Mutating a minibinder against the melibiose operon regulatory protein

The target is the HTH araC/xylS-type domain of the melibiose operon regulatory protein from Escherichia coli.

Target sequence: SQMLGFIAENYDQALTINDVAEHVKLNANYAMGIFQRVMQLTMKQYITAMRINHVRALLSDTDKSILDIALTAGFRSSSRFYSTFGKYVGMSPQQYRKL

Starting binder sequence: NVEERKRAYKEILKKLMKAVIRFLGVVGGGGVDPELIREFNEAIKEAMDYLNENESLLAPQLAEFVRTSLERPAKAIS

This is the structural model for those sequences.
Amino acid sequence: SQMLGFIAENYDQALTINDVAEHVKLNANYAMGIFQRVMQLTMKQYITAMRINHVRALLSDTDKSILDIALTAGFRSSSRFYSTFGKYVGMSPQQYRKL
Amino acid sequence: NVEERKRAYKEILKKLMKAVIRFLGVVGGGGVDPELIREFNEAIKEAMDYLNENESLLAPQLAEFVRTSLERPAKAIS
Repeated sequence: SQMLGFIAENYDQALTINDVAEHVKLNANYAMGIFQRVMQLTMKQYITAMRINHVRALLSDTDKSILDIALTAGFRSSSRFYSTFGKYVGMSPQQYRKL
Repeated sequence: NVEERKRAYKEILKKLMKAVIRFLGVVGGGGVDPELIREFNEAIKEAMDYLNENESLLAPQLAEFVRTSLERPAKAIS
């Protein structure tokens, strides 16, 4: 039931996914180990990948501002967004959009 | 249109997250609770149906990420 209430926070999907990971980690270390084996990523890495893939899709499919896209994907800080995107994709969001 | 694509992105990610939470529930319950397994399978089916029905609205790399993210846990539970 706590997880269902957690899902109701749809504007913070990427943030709420991260909160689920922390909640489950505290109470289900075995489940997290299985998750990592099956998904081939830690929960934190998985949530970050979801956020970045969401951003990549929006950059390709829309002309929304970079800031609006970052907020939609659950980033609260533009500085962290730019560093995370660069780390995962290897170029700036502006460069990616031009491809 | 852009608003239709934006809605599809939000919906598929919500459905994906629901399926992931259900997967964790199954594994956290030892993998043997039939009600948890049923709920997981329903979440997978709901997400896969939505993905297949709306694939043209999603960027190919997002659709592939979602499909892989649903198929891996579904195989693990089967």

All structures and binding effects described here are computed, not measured.

Trial 1 mutates glycine 25 to asparagine in the binder's first helix, and predicted affinity increases. Gly25 has no consistent contact with the target, whereas Asn25 rests against the target's loop residue Lys25 and hydrogen bonds to its backbone. This polar anchor probably outweighs a hydrogen bond lost elsewhere, between binder Gln61 and target Tyr96. The variant becomes the incumbent, the best design so far and the base for further mutations.

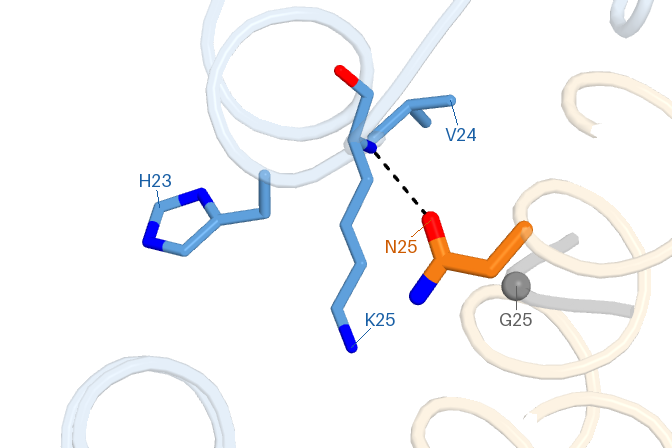
Glycine 25 to asparagine, with the old residue in gray, the new in orange, and target His23, Val24 and Lys25 in blue. Dashes in these pictures mark polar contacts in a single prediction; a bond that most other predictions lack is treated as absent in the text.

Trial 2 changes arginine 72 to lysine in the third helix, which the calculation favors. Both side chains lie against target Met39, but only arginine hydrogen bonds to its backbone, so the contacts do not explain the gain. Lys72 is carried forward.

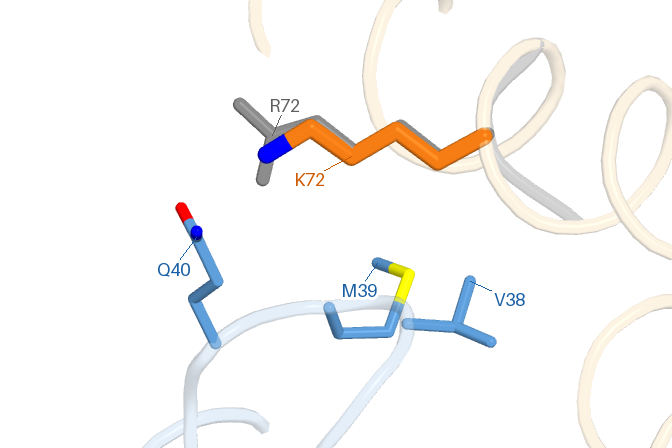
Arginine 72 to lysine, beside target Val38, Met39 and Gln40.

Trial 3, valine 20 to tryptophan in the first helix, scores far below the incumbent. Valine fits against target Phe35 and Tyr46. Tryptophan keeps Phe35 but trades Tyr46 for Val38 and Met39, and farther along the helix binder Tyr9 loses its hydrogen bond to target Asp61. The bulky ring seems to disturb how the whole helix sits, and valine stays.

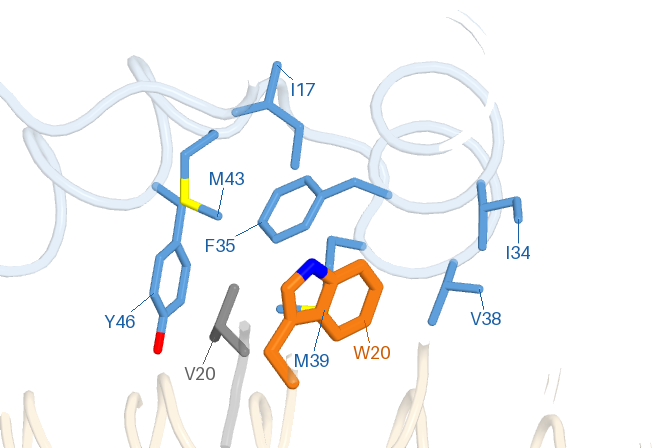
Valine 20 to tryptophan, among target Phe35, Val38, Met39 and Tyr46.

Trial 4 changes lysine 18 to glutamine in the first helix, leaving predicted affinity about the same. Glutamine keeps lysine's contact with target Leu4 and also reaches Ile7. Neither the charge nor the added contact appears to matter much, and the incumbent stands.

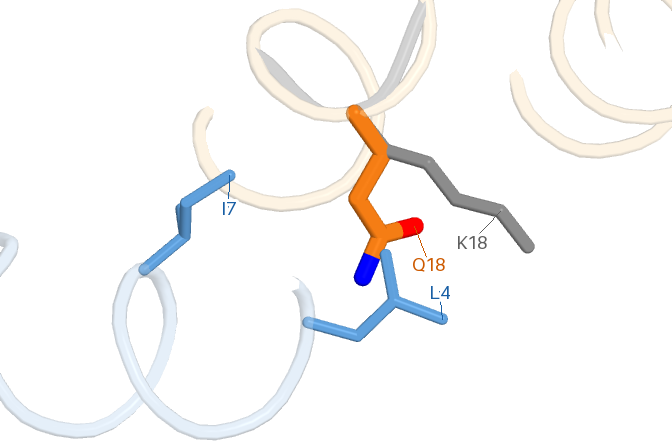
Lysine 18 to glutamine, near target Leu4 and Ile7.

Trial 5, leucine 13 to arginine in the first helix, is predicted to diminish binding. Leucine nestles against target Tyr11, Met50 and His54. Arginine gains a salt bridge to target Asp12 and a hydrogen bond to His54, but both it and binder Leu16 lose touch with Met50. The polar bonds apparently fail to repay the lost hydrophobic packing, so Leu13 remains.

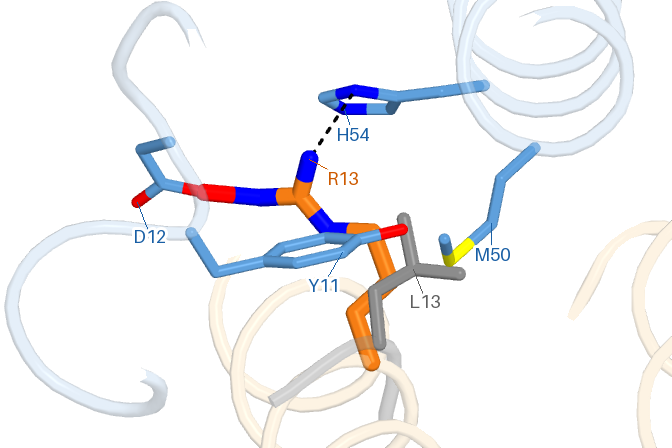
Leucine 13 to arginine, with target Tyr11, Asp12, Met50 and His54.

Trial 6 mutates leucine 58 to glutamine in the loop before the binder's third helix. The calculation strongly disfavors it and cannot place the variant reliably on the target. This leucine has no regular target partner, so contacts offer no explanation, though it may support the binder's own fold. The mutation is dropped.

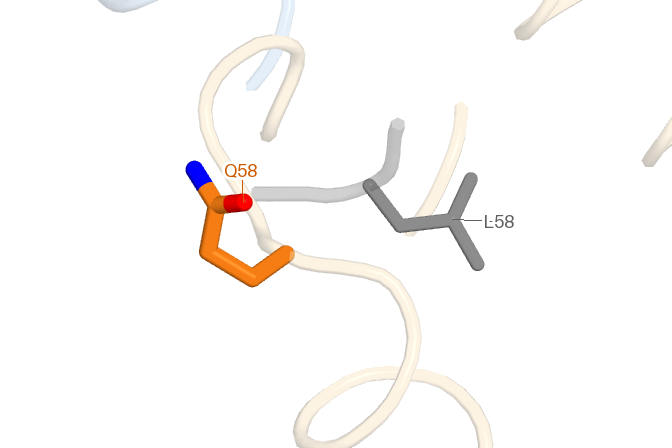
Leucine 58 to glutamine, overlaid on the incumbent's pose, with no target residue near enough to draw.

Trial 7, lysine 18 to glutamate, is predicted to be tolerated, with no clear gain or loss. Glutamate touches target Leu4 as lysine does. That even a reversal has little effect suggests charge is unimportant here. The incumbent keeps Lys18.

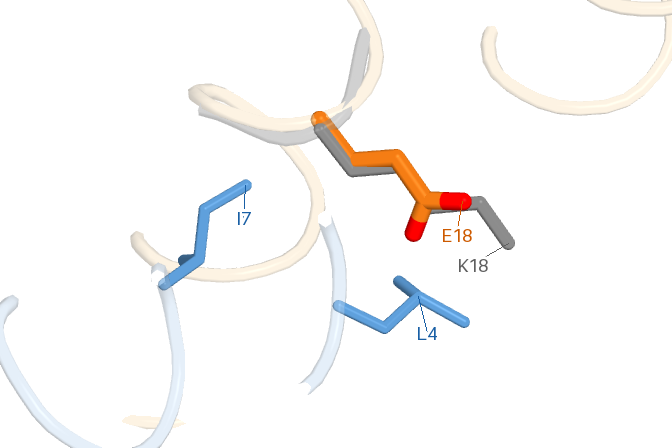
Lysine 18 to glutamate, near target Leu4 and Ile7.

Trial 8 changes arginine 5 to valine early in the first helix, and predicted affinity decreases. Arginine lies against target Asp61, which valine only grazes, and binder Gln61 also loses contact with target Arg56. A long, positive side chain probably suits the acidic neighbor better. Arg5 stays.

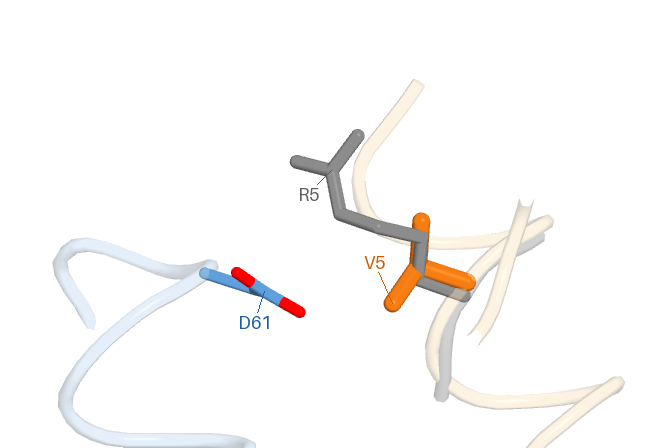
Arginine 5 to valine, beside target Asp61.

Trial 9, methionine 17 to valine in the first helix, is predicted to be highly damaging. Methionine presses against target Met50, while valine only brushes the target's Met50 and Val20. The shorter, branched side chain probably leaves a gap, and it is also less suited to a helix. Met17 is retained.

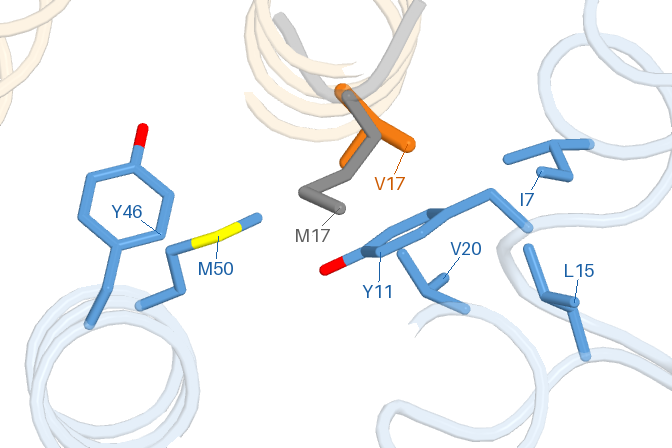
Methionine 17 to valine, among target Leu15, Val20, Tyr46 and Met50.

Trial 10 mutates phenylalanine 23 to tyrosine in the first helix, and predicted affinity falls sharply. Phenylalanine sits against target Phe35 and Val38, but the variant has no dependable modelled position from which to read contacts. One possibility is that the added hydroxyl is costly to bury against this nonpolar surface. Phe23 stays.

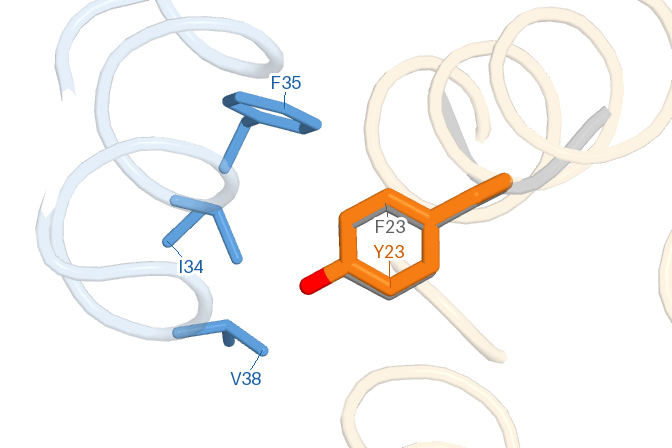
Phenylalanine 23 to tyrosine, overlaid on the incumbent's pose beside target Ile34, Phe35 and Val38.

Trial 11, phenylalanine 65 to tryptophan in the third helix, scores about level with the incumbent. Either ring covers target Tyr46, Ala49, Met50 and Asn53, although with tryptophan binder Leu16 and Gln61 lose some packing. The site seems to accept a larger aromatic without rewarding it, and Phe65 remains.

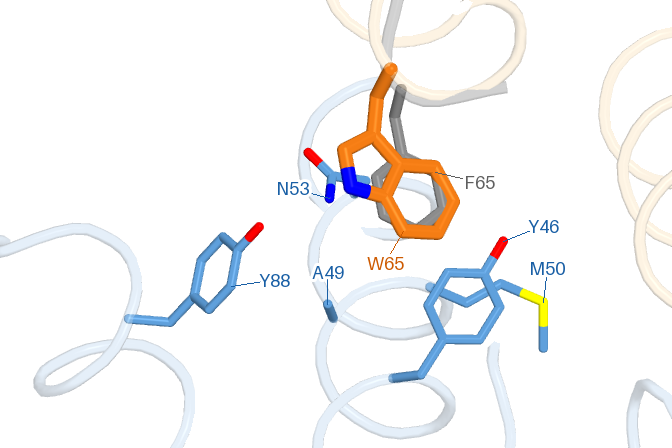
Phenylalanine 65 to tryptophan, with target Tyr46, Ala49, Met50 and Asn53.

Trial 12 changes the binder's glutamine 61 to aspartate in the third helix, which the calculation disfavors. Glutamine touches target Arg56 and hydrogen bonds to the backbone of target Asn53. Aspartate forms a salt bridge with Arg56 but gives up that hydrogen bond. The charge pair may not repay the cost of shedding water, and the mutation is set aside.

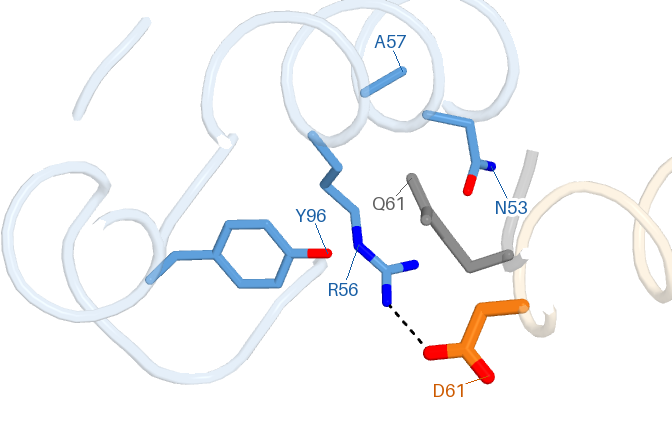
Glutamine 61 to aspartate, near target Asn53, Arg56, Ala57 and Tyr96.

Trial 13, serine 69 to lysine in the third helix, is predicted to diminish binding greatly. Serine tucks against target Tyr46 and hydrogen bonds to it. The variant's placement is too uncertain to interpret, but a long, charged side chain plausibly cannot fit where the small hydroxyl does. Ser69 is kept.

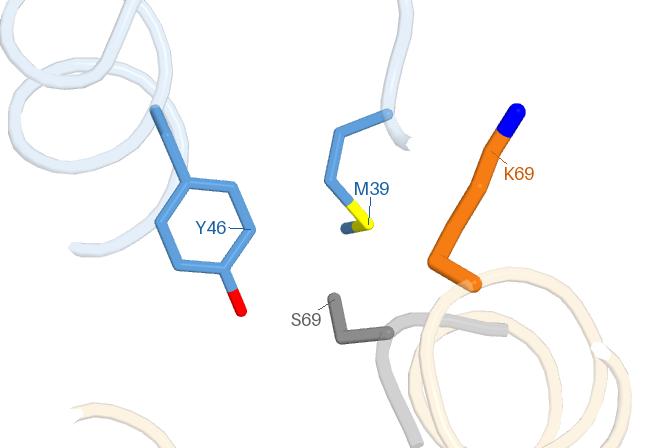
Serine 69 to lysine, overlaid on the incumbent's pose beside target Met39 and Tyr46.

Trial 14 mutates tyrosine 9 to arginine in the first helix and is predicted to boost binding. Tyrosine spans target His54, Ala57, Leu58 and Asp61, hydrogen bonding to the last. Arginine covers less surface, but keeps the target's Leu58 and forms a salt bridge with Asp61. Matching this negative charge appears to be worth more than the ring's packing. Arg9 joins Asn25 and Lys72 in the incumbent.

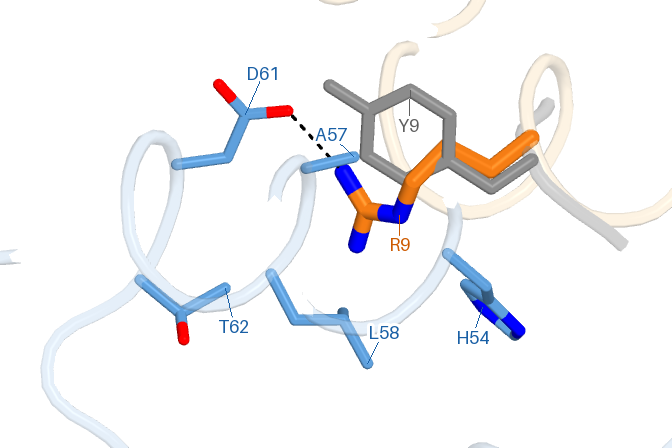
Tyrosine 9 to arginine, with target His54, Ala57, Leu58 and Asp61.

Trial 15, isoleucine 21 to phenylalanine in the first helix, makes little difference to predicted affinity. The ring keeps isoleucine's contacts with target Met3 and Ile7 and adds the target's Val20. Losses elsewhere, including a salt bridge from binder Glu39 to target Lys25, may offset the extra packing. Ile21 stays.

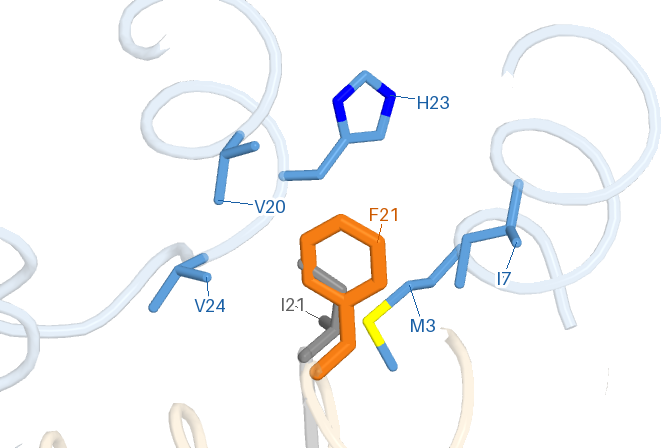
Isoleucine 21 to phenylalanine, among target Met3, Ile7, Val20 and His23.

Trial 16 repeats glutamine 61 to aspartate, now with Arg9 present, and again it scores below the incumbent. Here glutamine simply touches target Arg56, while aspartate adds a salt bridge to it and a hydrogen bond to target Tyr96. These contacts do not explain the decline, and the Asn53 bond lost in trial 12 cannot account for both results. Aspartate's desolvation cost or poor helix propensity could. Gln61 remains.

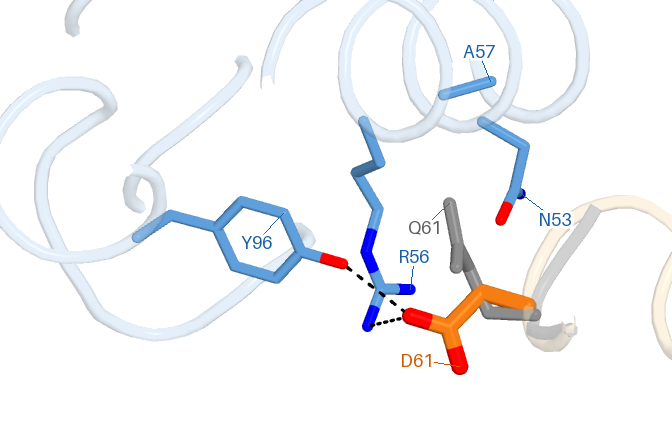
Glutamine 61 to aspartate, beside target Asn53, Arg56 and Tyr96.

Trial 17, lysine 72 to tryptophan, is predicted to be damaging. Tryptophan retains target Met39 and adds Val38, but binder Val20 loses contact with target Phe35. The ring may unsettle nearby packing, and since arginine also trails lysine, a slimmer side chain may suit this spot. Lys72 is retained.

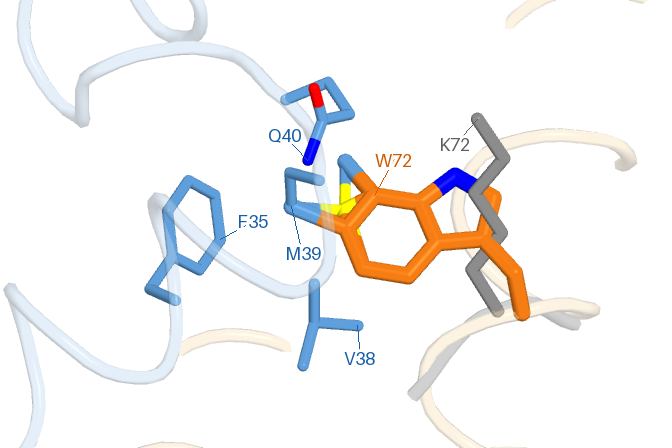
Lysine 72 to tryptophan, with target Phe35, Val38, Met39 and Gln40.

Trial 18 changes lysine 18 to tyrosine, and the calculation shows no clear preference. Tyrosine extends the contact from target Leu4 to Met3 and Ile7, while binder Lys14 loses target Ala8 and binder Glu39 loses its salt bridge. As with glutamine and glutamate, the position looks permissive, and the incumbent is unchanged.

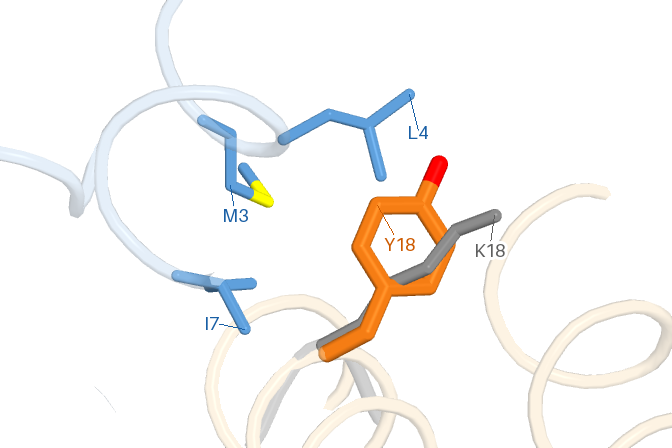
Lysine 18 to tyrosine, near target Met3, Leu4 and Ile7.

The best design overall combines glycine 25 to asparagine, arginine 72 to lysine and tyrosine 9 to arginine. It scores far above the start, and its interface is modelled with confidence.

Final binder sequence: NVEERKRARKEILKKLMKAVIRFLNVVGGGGVDPELIREFNEAIKEAMDYLNENESLLAPQLAEFVRTSLEKPAKAIS

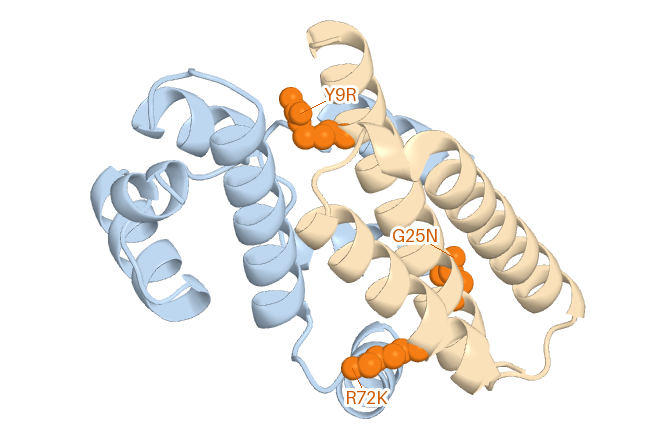
The final complex, with the target in pale blue, the binder in pale orange, and the side chains that differ from the start as orange spheres.

The predictions favor a binder whose first and third helices present a closely fitted, mostly hydrophobic face. Binder Leu13 and Met17 need nonpolar side chains that reach target Met50. Binder Val20 should stay compact against target Phe35 and Tyr46, and Phe23 should keep its unsubstituted ring beside target Val38. Position 21 accepts isoleucine or phenylalanine, position 65 accepts phenylalanine or tryptophan, and position 69 suits a small hydrogen bonding partner for target Tyr46. Binder Leu24 also packs broadly, although no trial tests it.

Around this core, the predictions favor arginine at position 9 to pair with target Asp61, asparagine at 25 to meet the backbone of target Lys25, and lysine at 72 against target Met39. Arginine is preferred to valine at 5, at least alongside Tyr9, while position 18 tolerates varied charge and size. The changes to avoid in the binder are tryptophan at 20 or 72, valine at 17, a hydroxyl at 23, a long charged side chain at 13 or 69, aspartate at 61, and glutamine in place of the loop leucine at 58. An added salt bridge or a wider contact is not enough by itself to raise predicted affinity.